Designing a minibinder for a Streptomyces DUF7683 protein

The binder covers a patch of β-strands and adjoining loops on a DUF7683 domain-containing protein from an unclassified Streptomyces, a surface that mixes aromatic, polar and acidic side chains. Every structure and outcome here reflects a computed picture of the interface, not a laboratory measurement.

Target sequence, possibly a single domain: MIIYVVTEFDKATEELLSEVQLENPDGTELAQLFNEPLNTFVNSYPIGTKEAEALATRYGLKFDLTKNNYFLDPYSEGA

Starting binder, 85 residues: SKIDEYREELEEIKELAEEAIESGKGSPAVQRAREIVKDQAEFQIAILDELEQEDEVTEEMLETLEIIKKNIGGKKEKLRLLLKN

In silico complex, binder last:
């Protein structure tokens, strides 16, 4: 089973501020959003403006790209 | 070779993440993020080992290597942040 985690880091302090697991994720849609093949979509992906807008719309997340850096991490749970 | 070069980078990423996890420092969220980066590196190393077993260089192999090369950068950046936490 693959889960998808969004991490939020403060740009100035580089402190991890939050971690959120996406609910009911669509892995095909997410891979397409990040322009990655689904079968190799298993890395840490920086969330830019385009990705943040899509994730906010589809998953109700809030992003402040002027203050924070964000990553999306697909992760294989169950190993 | 490029496979050897990428493997070395991923092994270093894995080792640094493991050391940070073993330190026990950081919040539960930081520890989980470190585990994720470690497991991602292990997965990509396994992909490289599979590619190394092939006798011919294919277009598919070259595309996979470019994806790995690109994604190593992202992993290094996230690990750098996780080591400071």
């Amino acid at each position: 089973m693959i889960i998808y985690v969004v991490t939020e880091f403060d740009k100035a302090t580089e402190e991890l501020l939050s971690e959120v697991q996406l609910e009911n994720p669509d892995g095909t849609e997410l891979a397409q959003l990040f322009n990655e093949p689904l079968n190799t979509f298993v890395n840490s992906y920086p969330i830019g403006t385009k990705e943040a807008e899509a994730l906010a719309t589809r998953y109700g997340l809030k992003f402040d790209l002027t203050k924070n850096n964000y990553f999306l991490d697909p992760y294989s749970e169950g190993a | 070779s490029k496979i050897d070069e990428y493997r070395e980078e991923l092994e270093e990423i894995k080792e640094l993440a493991e050391e940070a996890i073993e330190s026990g420092k950081g919040s539960p969220a930081v520890q989980r993020a470190r585990e994720i980066v470690k497991d991602q590196a292990e997965f990509q190393i396994a992909i490289l080992d599979e590619l190394e077993q092939e006798d011919e260089v294919t277009e598919e192999m070259l595309e996979t290597l470019e994806i790995i090369k690109k994604n190593i950068g992202g992993k290094k950046e996230k690990l750098r942040l996780l080591l400071k936490n």

The binder meets this surface mainly through helices 2 and 3. Each round makes replacements in the template, the best binder so far, and they carry forward only if the variant becomes the new template.

1. What does E77->G do in helix 3? It is predicted to impair binding. E77 rests against the target's F71, whereas the variant cannot be placed reliably. Glycine removes that side chain and tends to loosen helices, and either could explain the loss.

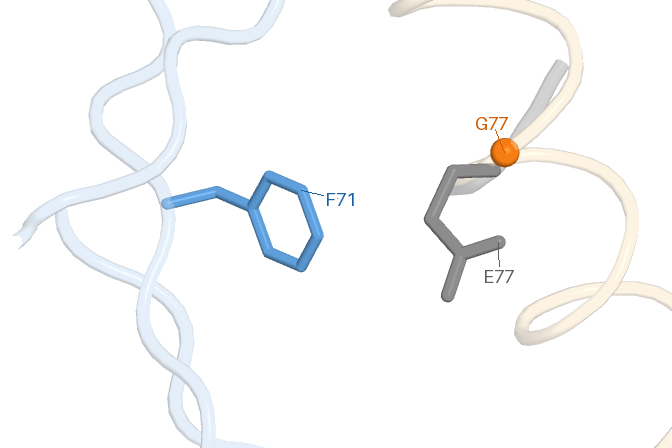
E77->G beside target F71, with old side chains gray, new ones orange and target residues blue in all close-ups. Here and below, any dashes link polar atoms that lie close in one sampled model; some don't hold up in repeat predictions, and the text doesn't count them.

2. How does I36->L + L81->T fare? The predicted effect is negative. In the template, I36 lies against target D73 and Y75, and L81 against target F9, E14 and F71. The variant's position is uncertain. Small, polar threonine probably suits the aromatic rings less well, though the reshaped side chain at 36 may contribute.

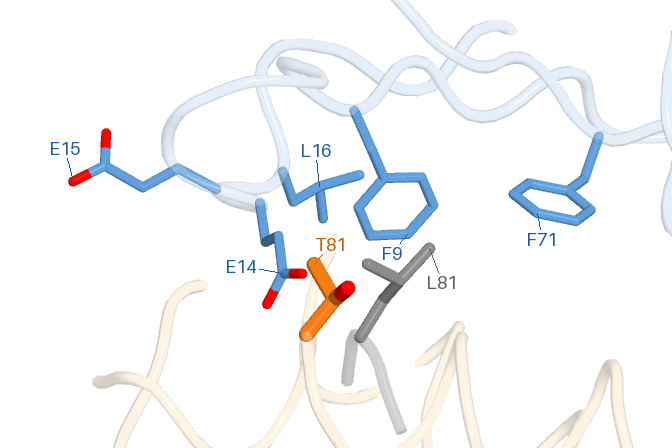
L81->T with target F9, E14, E15, L16 and F71.

3. What follows from V30->T + N85->Q? The pair is predicted to improve binding and becomes the template. At the binder's tail, Q85 keeps the hydrogen bonds to the backbone of target E14 and L16 and adds packing on L16, which T30 in helix 2 now only grazes. Glutamine's extra reach may help, but neither replacement is tested alone. Elsewhere, binder R32 and N71 gain hydrogen bonds to target Q21 and E36 respectively, while binder Q44 loses its bond to target N43 and binder E77 leaves target F71.

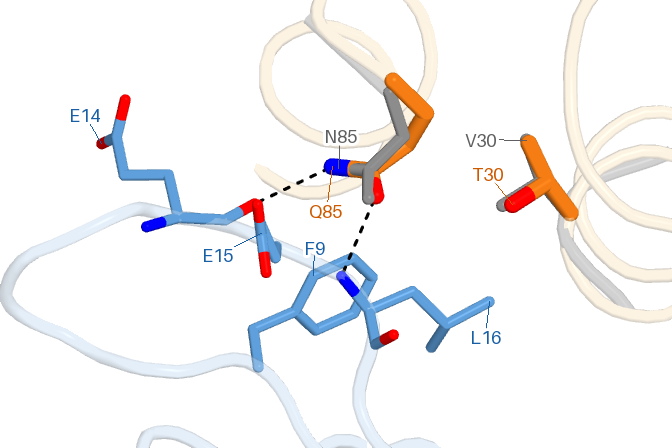
V30->T + N85->Q with target F9, E14, E15 and L16.

4. What happens with E77->K + L82->S, both in helix 3? The predicted effect is strongly negative, and no dependable bound arrangement emerges. Lysine might relieve the repulsion between binder E77 and target E14, but serine gives up the leucine that covers target F9. That hydrophobic loss is a plausible, unproven cause.

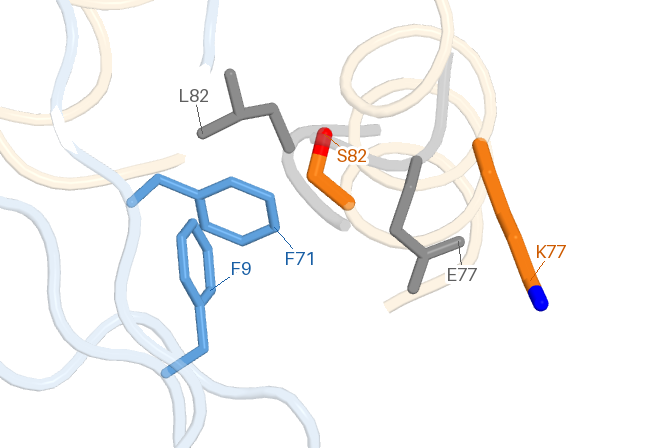
E77->K + L82->S overlaid on the template's pose, with target F9 and F71.

5. How does the template respond to Q44->L + N71->K? These replacements are predicted to impair binding severely. Q44 only brushes the target, whereas N71 hydrogen-bonds to target E36 and sits against N43 and Y45. The new contacts are unclear, but lysine may be too long for asparagine's niche, despite the acid nearby.

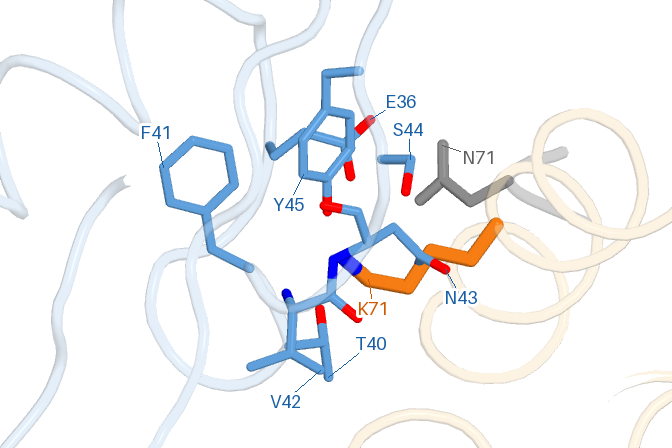
N71->K overlaid on the template's pose, with target E36 and T40 through Y45.

6. What comes of T30->Y + K78->Y? A large negative effect is predicted, with no trustworthy placement. T30 is peripheral, but K78 in helix 3 forms a salt bridge with target D73, hydrogen-bonds to T7 and lies along S44 and F71. A bulky, neutral ring cannot keep that charge pairing, making position 78 the likelier cause.

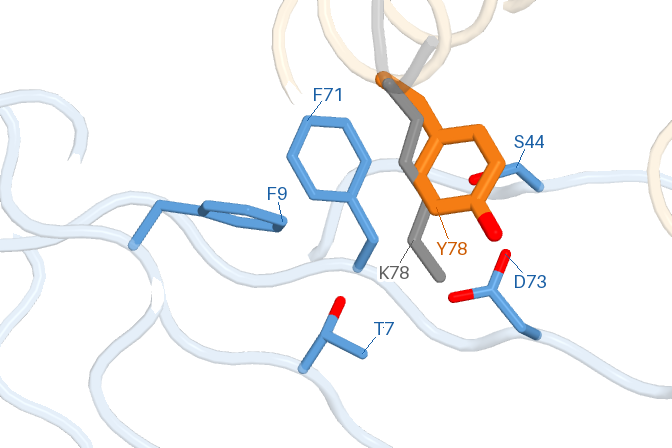
K78->Y with target T7, F9, S44, F71 and D73.

7. What does R80->Q do on its own? It is predicted to impair binding. R80 in helix 3 makes a salt bridge with target E14, and the glutamine variant has no clear docking position. This suggests that the acidic loop favors a positive partner.

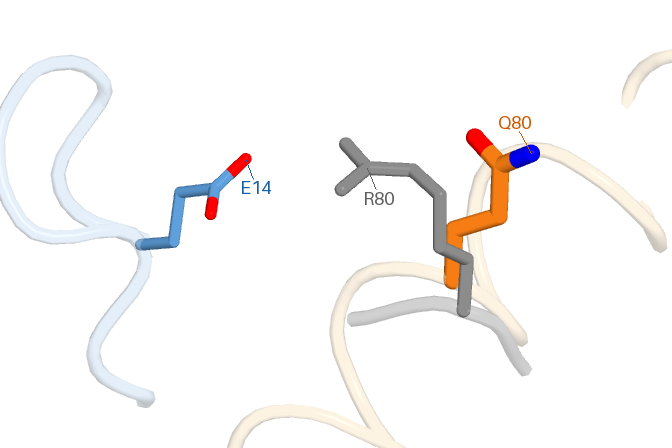
R80->Q beside target E14.

8. Where does Q40->Y + R80->H lead? The predicted effect is sharply negative. From helix 2, Q40 hydrogen-bonds to target S44 and D73 and to the backbone of N43 and P74. The variant's contacts are unresolved, but tyrosine is unlikely to reproduce an amide's network, and mostly neutral histidine probably forfeits the bridge to target E14.

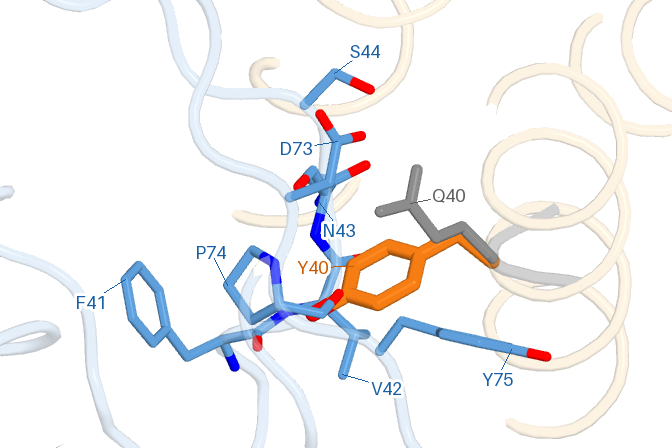
Q40->Y overlaid on the template's pose, with target F41 through S44 and D73 through Y75.

9. What about I36->M + K78->S? Together they are predicted to impair binding greatly, leaving the binder's position in doubt. I36 fits against target V5, D73 and Y75, where flexible methionine may sit less snugly. Serine at 78 has neither the reach nor the charge to pair with target D73, which again implicates K78 without isolating it.

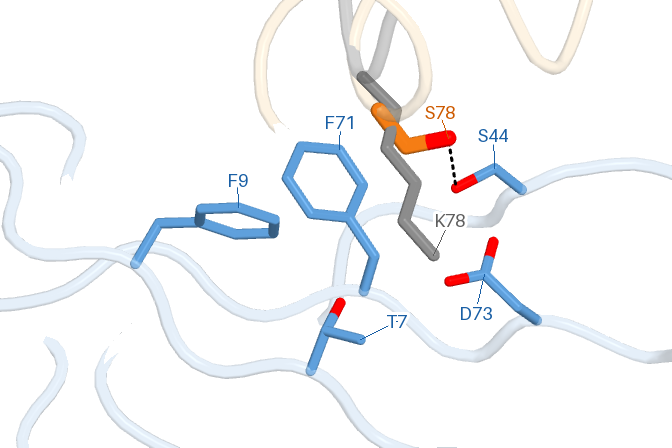
K78->S with target T7, F9, S44, F71 and D73.

10. How does I67->L + G74->E turn out in helix 3? The predicted effect is positive, and both enter the template. L67 retains the contact with target P37. E74 reaches target P46, where glycine only skimmed S44 and F71, although binder N71 loses its hydrogen bond to target E36. The added packing may help, as may the greater helix preference of both new residues.

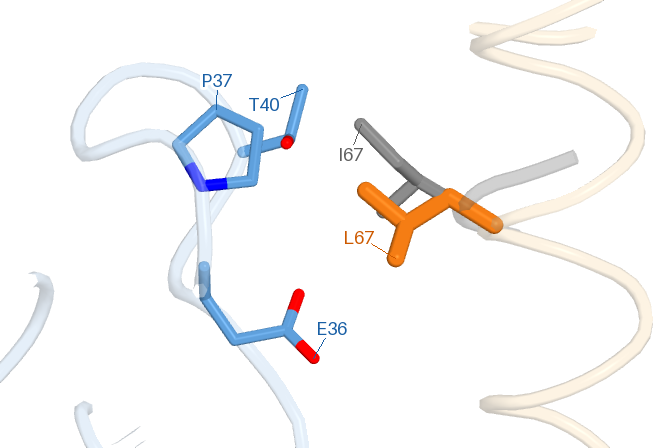
I67->L with target E36, P37 and T40.

11. What results from R80->H + K84->R? This pair is predicted to impair binding. R84 preserves lysine's packing and salt bridge with target E14, but H80 hardly reaches that residue. The lost bridge is the likely cost, in agreement with round 7, even though binder E77 moves away from target E14 and back against F71.

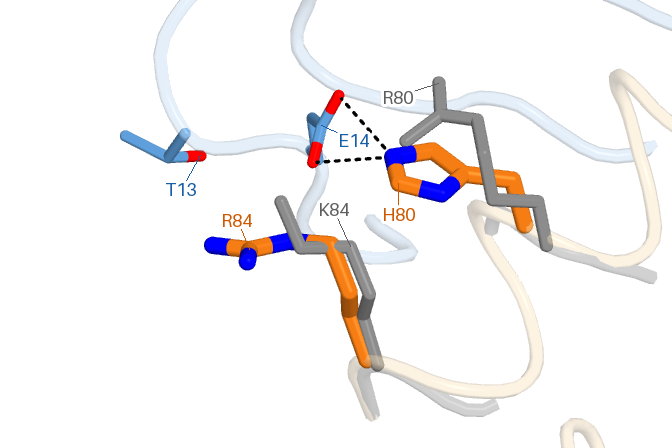
R80->H + K84->R with target T13 and E14.

12. What is the effect of Q40->R + N71->L? It is predicted to be strongly negative, and the complex cannot be modelled with confidence. Arginine could in principle pair with target D73, but may be too long for Q40's hydrogen-bonding site. Leucine at 71 also puts a nonpolar group where asparagine meets target N43.

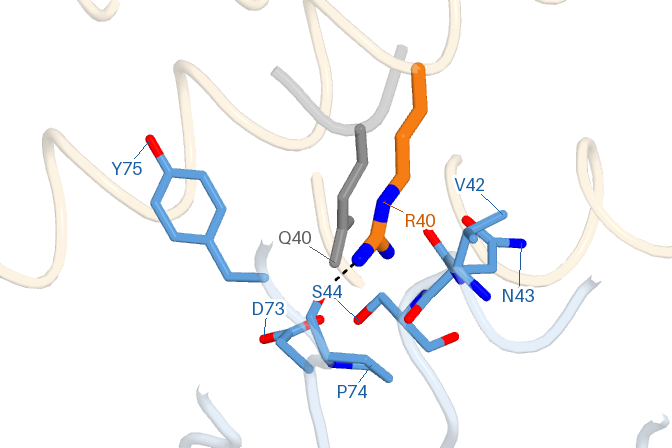
Q40->R with target V42 through S44 and D73 through Y75.

13. How does D39->W fare in helix 2? It is predicted to improve binding greatly and joins the template. Aspartate touches and hydrogen-bonds to target Y75, whereas tryptophan spreads across target I2, V42, Y75 and S76. Burying this largely hydrophobic patch probably explains the gain. Binder Q40 also adds a hydrogen bond to the backbone of target S44, while binder K70 loses its salt bridge to target E36 and binder K78 its packing on target T7.

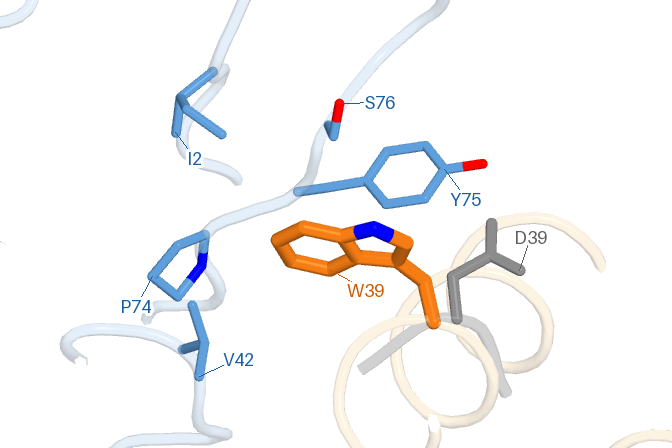
D39->W with target I2, V42, P74, Y75 and S76.

14. What does F43->D do, a turn further along helix 2? The predicted effect is strongly negative. Both side chains touch target V42, so the contacts alone do not explain it. Pressing a charge against nonpolar valine is presumably costly.

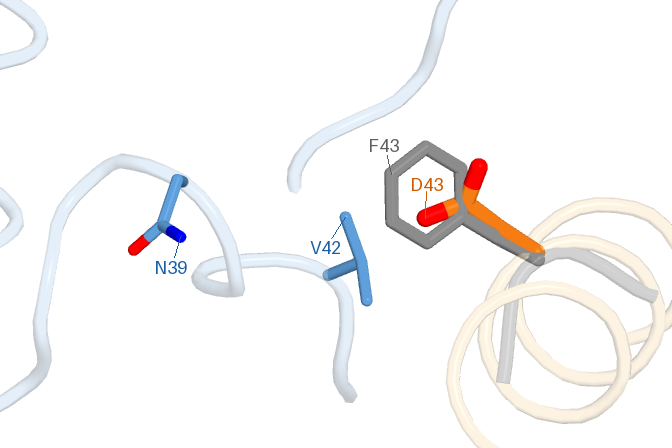
F43->D with target N39 and V42.

15. And F43->N at the same position? It is predicted to impair binding, though less than aspartate. Contact with target V42 again persists. Together, these rounds suggest that the site prefers a large hydrophobic side chain, and that negative charge adds to the penalty for a small polar one.

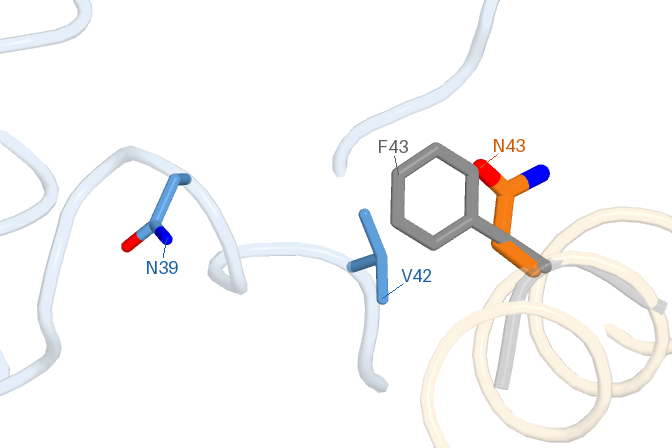
F43->N with target N39 and V42.

16. What happens with Q44->T + E74->R? The predicted effect is positive, so the template takes both. T44, like glutamine, scarcely meets target V42 and N43. R74 stays against target P46 and trades glutamate's hydrogen bond to target N43 for a salt bridge with E36. That charge pairing is the most visible explanation, although T44 may contribute.

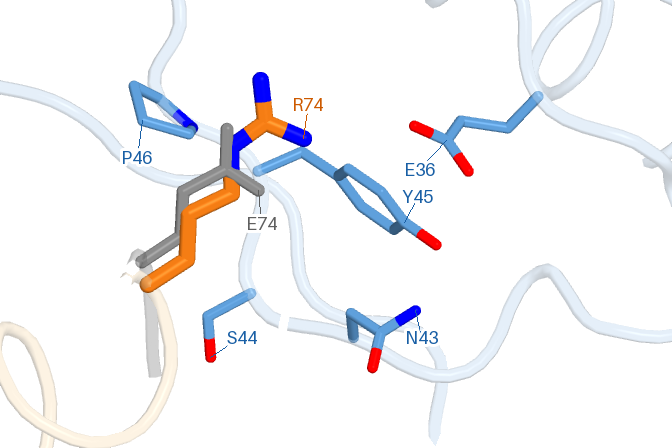
E74->R with target E36 and N43 through P46.

17. What does V37->Y + Q40->Y bring to helix 2? It is predicted to impair binding severely, with no reliable fit to the target. V37 makes only glancing contact with target S44, while Q40 holds its hydrogen-bond network. The rings may crowd the interface and disrupt those bonds, consistent with rounds 8 and 12.

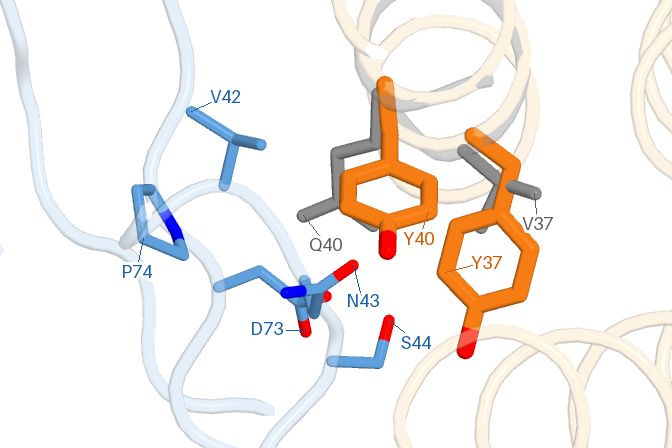
V37->Y + Q40->Y overlaid on the template's pose, with target V42, N43, S44, D73 and P74.

18. How does L67->E + L81->F compare with the template? Its predicted effect is strongly negative, and the new contacts are uncertain. Glutamate is a poor chemical match for target P37, which L67 covers. Phenylalanine may overfill L81's space by target F9, E14 and F71. Either replacement could be responsible.

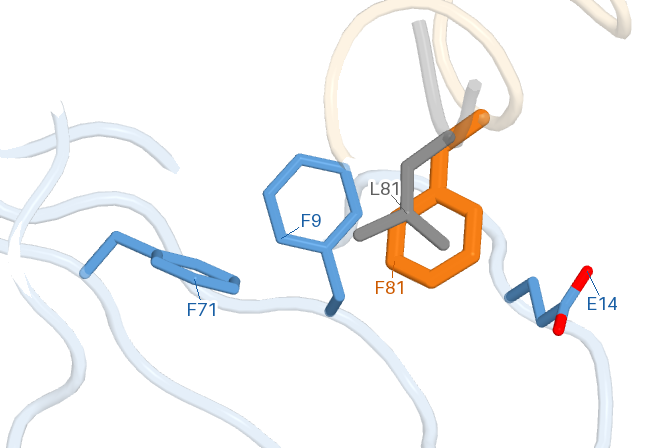
L81->F with target F9, E14 and F71.

The best design is the template from round 16, which is predicted to bind far better than the starting binder. It carries V30->T + D39->W + Q44->T + I67->L + G74->R + N85->Q.

Its sequence: SKIDEYREELEEIKELAEEAIESGKGSPATQRAREIVKWQAEFTIAILDELEQEDEVTEEMLETLELIKKNIGRKKEKLRLLLKQ

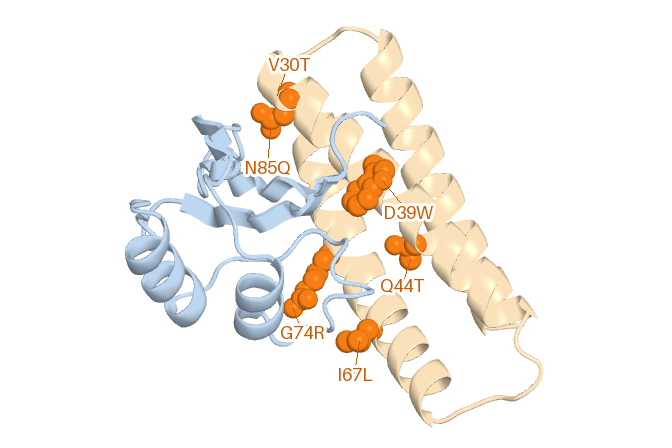
The whole final complex, with the target pale blue, the binder pale orange and side chains that differ from the start as orange spheres.

On binder helix 2, the predictions favor large hydrophobic rings: W39 across target I2, V42, Y75 and S76, and F43 against target V42. Single replacements support both. Beside them, binder Q40 supplies an amide for target S44, D73 and the nearby backbone, and binder I36 provides aliphatic packing.

On helix 3, the predictions favor positive side chains facing the target's acids: R74 for E36, K78 for D73, and R80 and K84 for E14. They also favor leucines at 67, 81 and 82 to cover target P37, F9 and F71, and a terminal glutamine along the backbone of target E14 and L16. Of these, only R80 is tested alone. The others, like I36 and Q40, rest on paired replacements.

The changes to avoid, by these predictions, are small polar residues at binder position 43, glycine at 77 and loss of charge at 80. With less certainty about the individual cause, they also argue against bulkier residues at 40, replacing N71 or K78, and polar or oversized substitutes for the interface leucines.